Nanobody edits against a DUF3343 domain-containing protein

The target, a DUF3343 domain-containing protein from Chloroflexota (possibly a single domain of it): MESLYGVVLFHSTSHTLRAEKVLQKAGISCKLIPVPRHLSSDCGVCLRIKRADKEVVRRVLEAARLEIEGVHEI

The starting nanobody (VHH): QVQLQESGGGLVQAGGSLRLSCAKSGRTEGILAAGWFRQAPGKEREFVAAINFITDKTNYADSVKGRFTILRDKGMNTAYLQMNSLEPEDTAVYYCAASESLRLTEEYFDFWGQGTQVTVSS

Predicted structure:
């Protein structure tokens, strides 16, 4: 089921890197990837997450007061 | 940096109750879990209870199940340990701990209070 992913978009590379650290410390699997071509973002990188983790990721990033630009299924 | 302050320790007779409190202050963003650990003289520190602030899942050491309850406030800033039916073997220094992980094992708790003494007399 590795094809069941989402991506989290951020307002800057700095936000994306901080979010990666937050999710890694939380124990959530994620990978820094280029933003998919069909999506628009303020920066060129995003985090790939498991689709099933979408809601827990939102809550974890909210607890860290890390604003996201969007979340998309791919 | 997050700071942890325990309160509520003291001397109590066997069968009695105490409630420990752990207040977080300072930089608290990203804290996802709280836990209580204890260390009796001459023993290793041991897990007592933990709560995940994201899911509200709790976990307890077998030795305290049914007697101790971990609770939290609405804002994720304070954790409590309600200790009922206390026994002399519960005598220890109790430490509050905090984690930036959803996991609840000791290696994931990076922030620790100074501890509060709980003494249970017979």
């Amino acid at each position: 089921m590795e094809s069941l992913y989402g991506v989290v978009l951020f307002h800057s590379t700095s936000h994306t890197l901080r979010a990666e650290k937050v999710l890694q410390k939380a124990g959530i699997s994620c990978k820094l990837i280029p933003v998919p071509r069909h999506l628009s973002s303020d920066c060129g990188v995003c985090l790939r997450i498991k689709r099933a983790d979408k809601e827990v990721v939102r809550r974890v990033l909210e607890a860290a007061r890390l604003e996201i630009e969007g979340v998309h299924e791919i | 940096q997050v700071q942890l302050q325990e309160s509520g320790g003291g001397l109590v007779q066997a069968g009695g109750s105490l409630r420990l409190s752990c207040a977080k202050s300072g930089r608290t963003e990203g804290i996802l879990a709280a836990g209580w650990f204890r260390q009796a003289p001459g023993k290793e520190r041991e897990f007592v209870a933990a709560i995940n602030f994201i899911t509200d899942k709790t976990n307890y050491a077998d030795s305290v199940k049914g007697r101790f309850t971990i609770l939290r406030d609405k804002g994720m800033n304070t954790a409590y340990l309600q200790m009922n039916s206390l026994e002399p073997e519960d005598t220890a220094v109790y430490y509050c701990a905090a984690s930036e992980s959803l996991r609840l094992t000791e290696e994931y708790f990076d922030f620790w209070g100074q501890g509060t003494q709980v003494t249970v007399s017979s």

Numbering runs sequentially along each chain, not by an antibody scheme. All structures and binding effects here are computed; none is measured.

The site is a largely helical surface where the target's Ala26, Ile28, Val56, Val60, Ala63 and Ala64 offer nonpolar contacts alongside the basic Lys25, Arg59 and Arg65. In the starting binder's CDR1, Glu29 lies against Ala64 and forms a salt bridge with Arg65, Gly30 hydrogen-bonds to Ala63, and Leu32 rests on Ala26 and Val60. Ile54 in CDR2 meets Arg59 and Val60. In CDR3, Glu100 pairs with Lys25, and Leu102 sits on Ala26 and Ile28. Each mutant is built from and compared with the parent, the best design so far.

Mutant 1. D110E lengthens the binder's Asp110, a CDR3 residue with no lasting target contact. With this edit, the parent is predicted to be outperformed as a binder. Glu110 makes no lasting contact either, so the contacts do not explain the gain. The edit is carried forward.

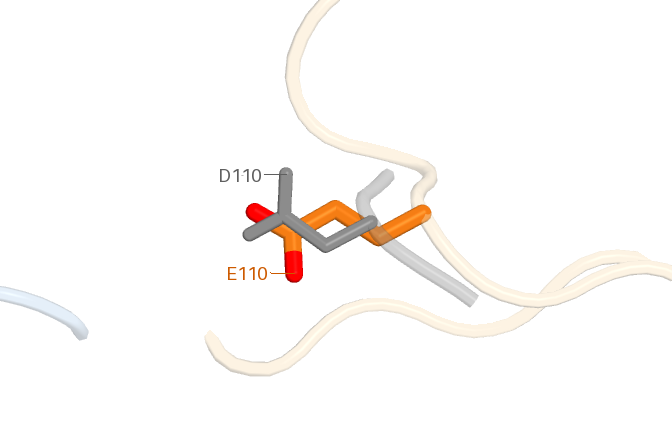
D110E, with no target residue near enough to draw; close-ups show old side chains in gray, new ones in orange and target residues in blue. Here and below, any dashes link polar atoms that lie close in one sampled model; the text goes by what most predictions agree on, which may be fewer bonds.

Mutant 2. E100M and R103K both alter CDR3. Glu100 lies against the target's Lys25 and forms a salt bridge with it, while Arg103 grazes Ala26 and Gly27. Predicted affinity goes up. Met100 still lies against Lys25, without the charge pair, and Lys103 has no persistent contact. Methionine may suit the hydrocarbon stem of the lysine, but neither edit can be credited alone. Both are kept.

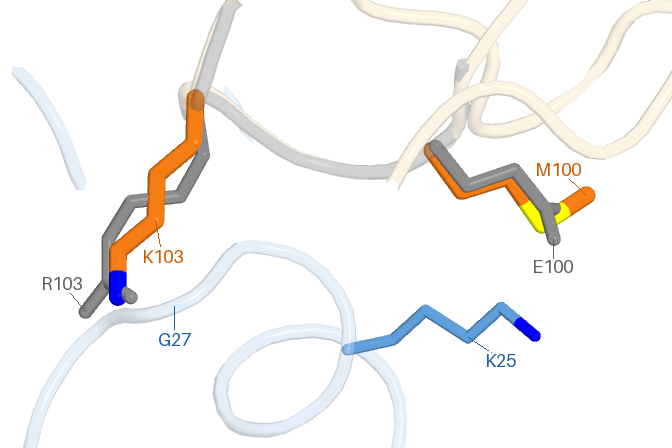
E100M and R103K with the target's Lys25 and Gly27.

Mutant 3. I54E puts an acid in CDR2, where Ile54 rests on the target's Arg59 and hydrogen-bonds to it through the backbone. Modelled binding is severely impaired, and the mutant has no reliable docked position. Although glutamate could pair with arginine, this spot probably needs a nonpolar group against the arginine's stem.

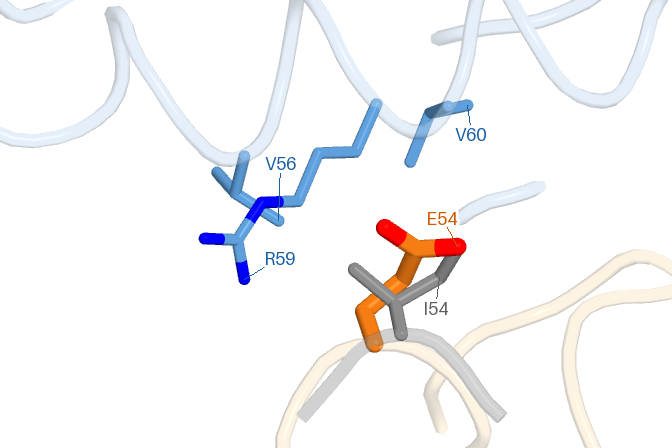
I54E laid onto the parent's pose, with the target's Val56, Arg59 and Val60.

Mutant 4. L32Y enlarges Leu32, the CDR1 residue resting on the target's Ala26 and Val60. E110S replaces Glu110, which in the current parent forms a salt bridge with Lys25. The parent is expected to remain the better binder by far. No convincing complex emerges. Tyrosine may crowd the helices, and serine cannot supply the charge pair; either or both could be responsible.

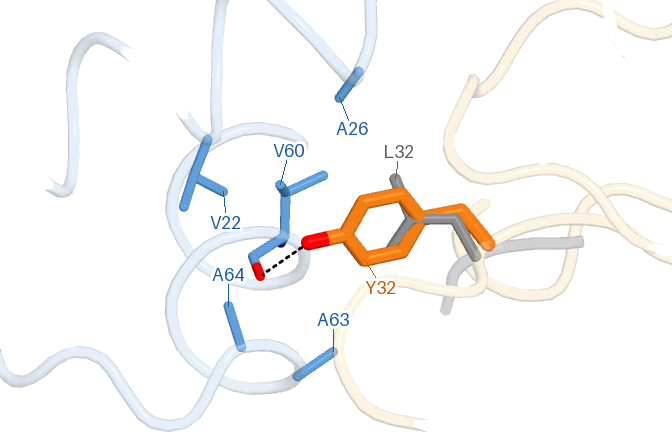
L32Y with the target's Val22, Ala26, Val60, Ala63 and Ala64.

Mutant 5. L32I and A34M both fall in CDR1. Leu32 contacts the target's Ala26 and Val60, whereas Ala34 has no regular contact. Predicted affinity rises. Ile32 only brushes Ala26, Val60 and Ala63, and Met34 stays off the target, but the binder's Leu102 now reaches Val56. The loops may settle differently, though the edits' contributions cannot be separated. This mutant becomes the parent.

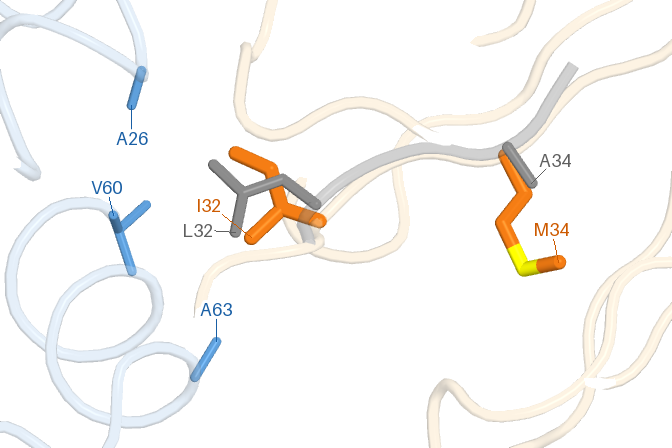
L32I and A34M with the target's Ala26, Val60 and Ala63.

Mutant 6. L102F introduces an aromatic ring into CDR3. Leu102 nestles against the target's Ala26, Ile28 and Val56, and its backbone hydrogen-bonds to that of Ala26. Computed binding is greatly weakened, and the binder can no longer be placed with confidence. Phenylalanine is also hydrophobic, so the likely difficulty is fitting a broad, rigid ring where leucine sits.

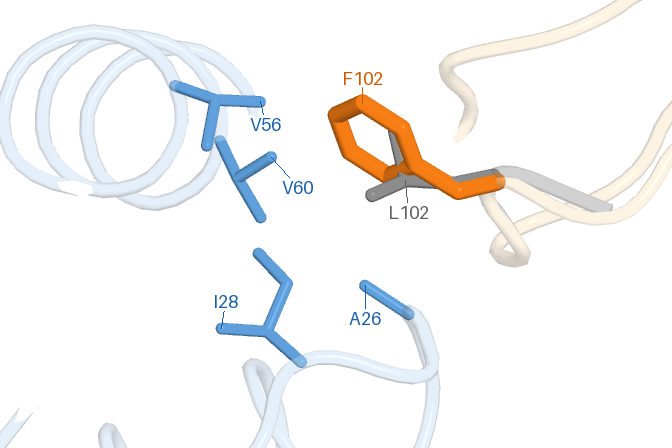
L102F laid onto the parent's pose, with the target's Ala26, Ile28, Val56 and Val60.

Mutant 7. N52S shortens Asn52, a CDR2 residue that makes no sustained contact with the target. The mutant is predicted to outperform the parent. Ser52 makes none either, and the binder's Leu102 loses its packing against the target's Ala26 while keeping the hydrogen bond. Nothing in these contacts accounts for the improvement. N52S joins the parent.

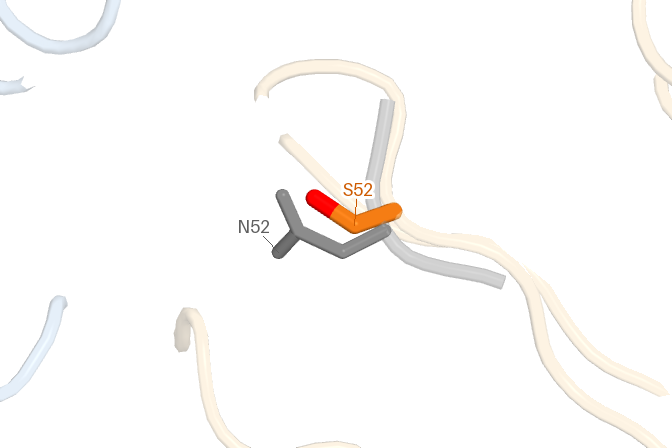
N52S, with no target residue close enough to be drawn.

Mutant 8. I54D and S101W change CDR2 and CDR3 together. Ile54 lies on the target's Arg59 and Val60, with its backbone hydrogen bond to Arg59, and Ser101 skims Lys25 and Ala26. Predicted affinity drops sharply, and no dependable binding mode is found. Aspartate plausibly shares glutamate's problem at position 54, but the bulky tryptophan may contribute too.

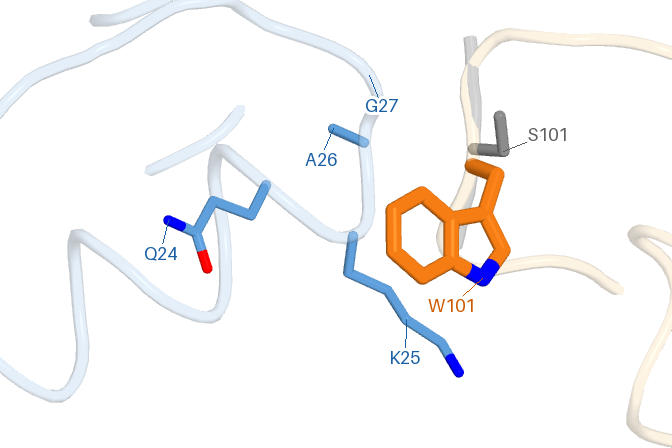
S101W laid onto the parent's pose, with the target's Gln24, Lys25, Ala26 and Gly27.

Mutant 9. I32T makes position 32 more polar, and I54L moves the branch point of side chain 54. Ile32 lightly touches the target's Ala26, Val60 and Ala63; Ile54 covers Arg59 and Val60. Modelled binding is heavily impaired, leaving the docking uncertain. A hydroxyl may be unwelcome on this nonpolar surface, or leucine may be the wrong shape, and the pair cannot distinguish these.

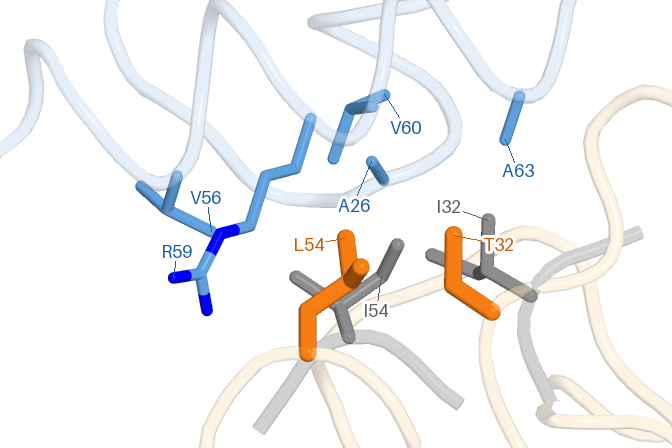
I54L and I32T with the target's Ala26, Val56, Arg59, Val60 and Ala63.

Mutant 10. M100K places a positive charge in CDR3, where Met100 lies alongside the target's Lys25. The parent is predicted to be roughly matched as a binder. Lys100 keeps that contact despite the like charges. Glutamate, methionine and lysine all pack here, which suggests that a long side chain matters more than its tip. The parent retains Met100.

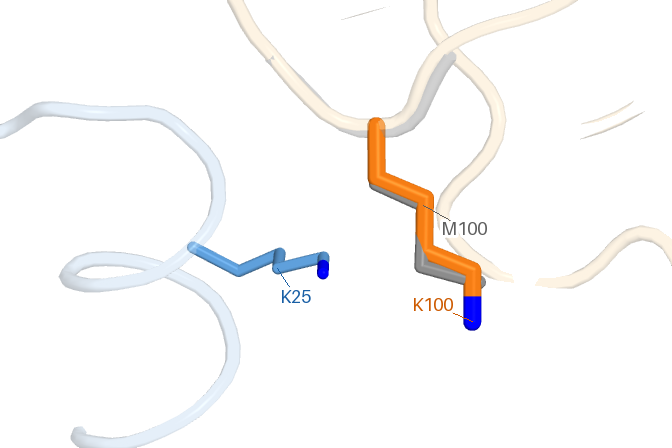
M100K with the target's Lys25.

Mutant 11. L102D substitutes a short acid for Leu102, which contacts the target's Ile28 and Val56 and shares a backbone hydrogen bond with Ala26. Predicted affinity falls steeply, with no credible pose. Aspartate offers little nonpolar surface, and shedding water from its charge beside these hydrophobic residues is probably costly.

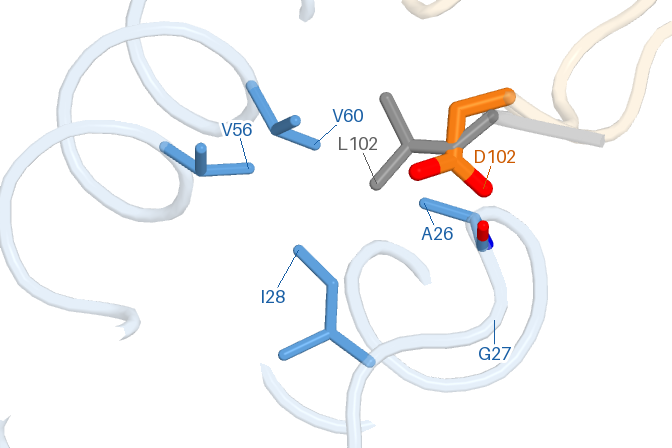
L102D laid onto the parent's pose, with the target's Ala26, Gly27, Ile28, Val56 and Val60.

Mutant 12. G30Y and L102W add large rings to CDR1 and CDR3. Gly30 bonds backbone to backbone with the target's Ala63, as Leu102 does with Ala26 while touching Ile28 and Val56. Computed binding is badly impaired, and the complex is poorly defined. Extra bulk could prevent the close approach that both hydrogen bonds require, although neither edit is isolated.

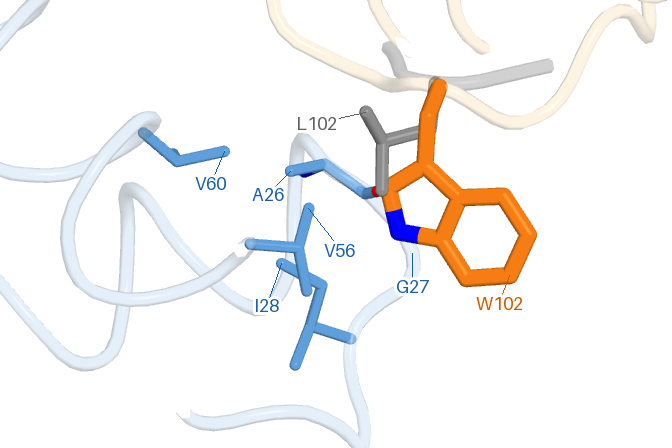
L102W with the target's Ala26, Gly27, Ile28, Val56 and Val60.

Mutant 13. I31D charges a CDR1 position where Ile31 just grazes the target's Ala63. L102V shortens Leu102, the partner of Ala26, Ile28 and Val56. The parent is expected to stay far ahead as a binder. The mutant finds no trustworthy placement. Valine may be too short to fill leucine's space, or the new acid may disturb CDR1.

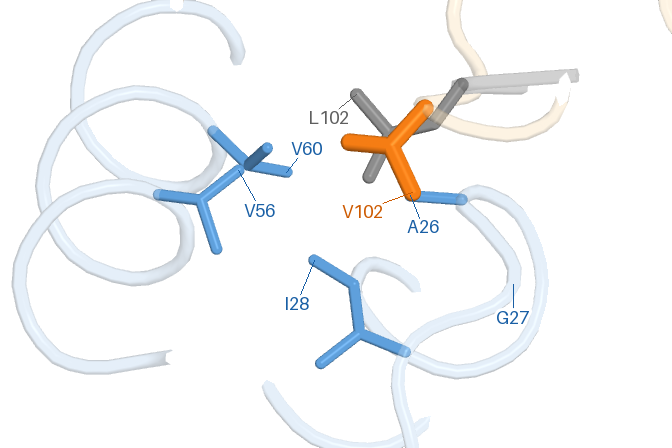
L102V with the target's Ala26, Gly27, Ile28, Val56 and Val60.

Mutant 14. G30A adds a methyl group to Gly30, whose backbone bonds to the target's Ala63. L102I rebranches Leu102, which bonds to Ala26 and touches Ile28 and Val56. Predicted affinity goes down a long way. Ala30 loses the Ala63 bond, while Ile102 keeps Ala26 and Ile28 but misses Val56. The binder's Ser101 gains a hydrogen bond to the Ala26 backbone, apparently too little to compensate. Glycine's backbone freedom and leucine's reach may both matter.

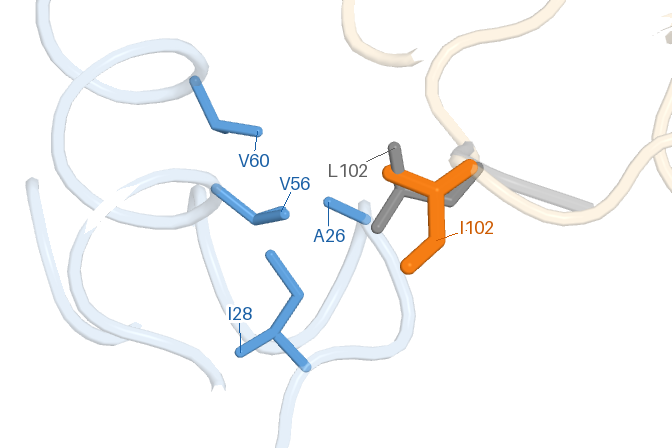
L102I with the target's Ala26, Ile28, Val56 and Val60.

Mutant 15. I32S puts a small polar residue in place of Ile32, which only brushes the target's Ala26, Val60 and Ala63. Modelled binding is severely weakened, and no pose is well supported. This single edit shows that a light contact need not mark a dispensable residue. Isoleucine may shield the nonpolar surface or help hold CDR1 in shape.

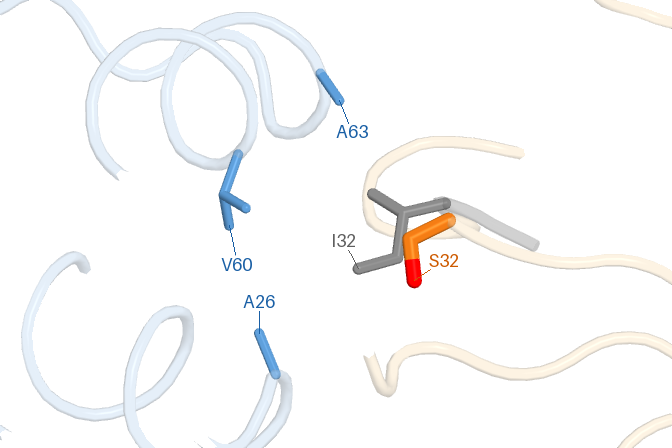
I32S with the target's Ala26, Val60 and Ala63.

Mutant 16. S101R extends Ser101, the CDR3 residue skimming the target's Lys25 and Ala26. The parent is predicted to remain the better binder. Arg101 settles against Ala26 and Gly27, and the binder's Ile54 picks up Val56, so added contact brings no net benefit. Arginine's size may strain the loop, or its charge may sit poorly near Lys25.

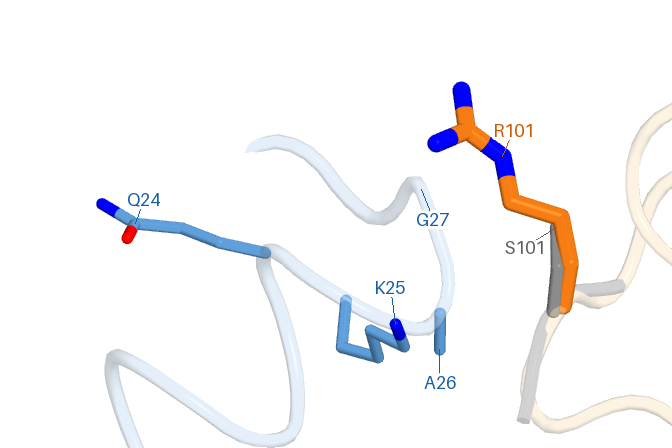
S101R with the target's Gln24, Lys25, Ala26 and Gly27.

Mutant 17. S101I puts a branched hydrophobe at Ser101, again beside the target's Lys25 and Ala26. Predicted affinity goes down. Ile101 touches the same residues just as lightly, and the binder's Ile54 again gains Val56. The contacts give no clear cause, but since charged and nonpolar replacements both fall short, serine's small size may be what suits the loop.

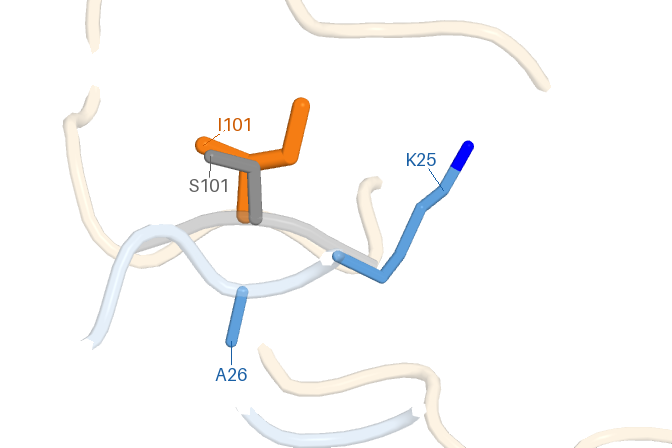
S101I with the target's Lys25 and Ala26.

The best design overall is mutant 7, carrying L32I, A34M, N52S, E100M, R103K and D110E. Its interface is modelled with confidence, and it is predicted to bind far better than the starting nanobody.

Its sequence: QVQLQESGGGLVQAGGSLRLSCAKSGRTEGIIAMGWFRQAPGKEREFVAAISFITDKTNYADSVKGRFTILRDKGMNTAYLQMNSLEPEDTAVYYCAASMSLKLTEEYFEFWGQGTQVTVSS

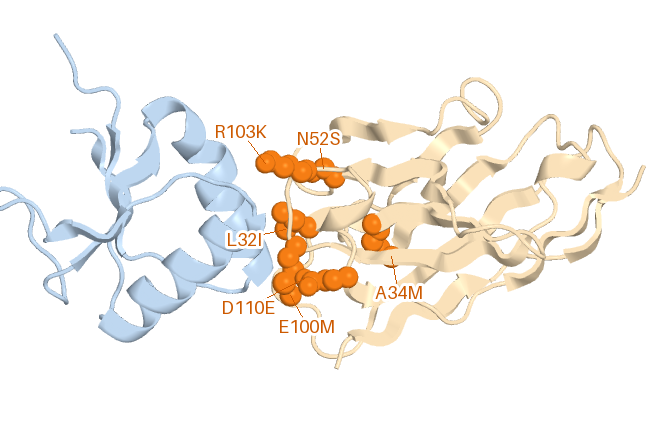
The whole final complex, target in pale blue and binder in pale orange, with side chains that differ from the start as orange spheres.

Against this target, the predictions favor aliphatic side chains of closely matched shape, supported by backbone hydrogen bonds. The binder's Leu102 bonds to the target's Ala26 and rests on Ile28 and Val56, Ile54 bonds to Arg59 and covers it and Val60, and Gly30 bonds to Ala63. Position 32 favors isoleucine or leucine despite its light contact in the final design. Around these, Glu29 lies against Ala64 and Arg65, while Lys25 is met by a salt bridge from Glu110 and a long side chain, methionine or lysine, at 100. Position 101 does best as serine.

Single edits argue against an aromatic ring or an acid at 102, an acid at 54, serine at 32 and larger residues at 101. Replacing Gly30, or swapping leucine and isoleucine at 54 or 102, also looks unfavorable, though the evidence comes only from paired edits. The predicted gains all come from mutants that leave Gly30, Ile54 and Leu102 intact and adjust the residues around them.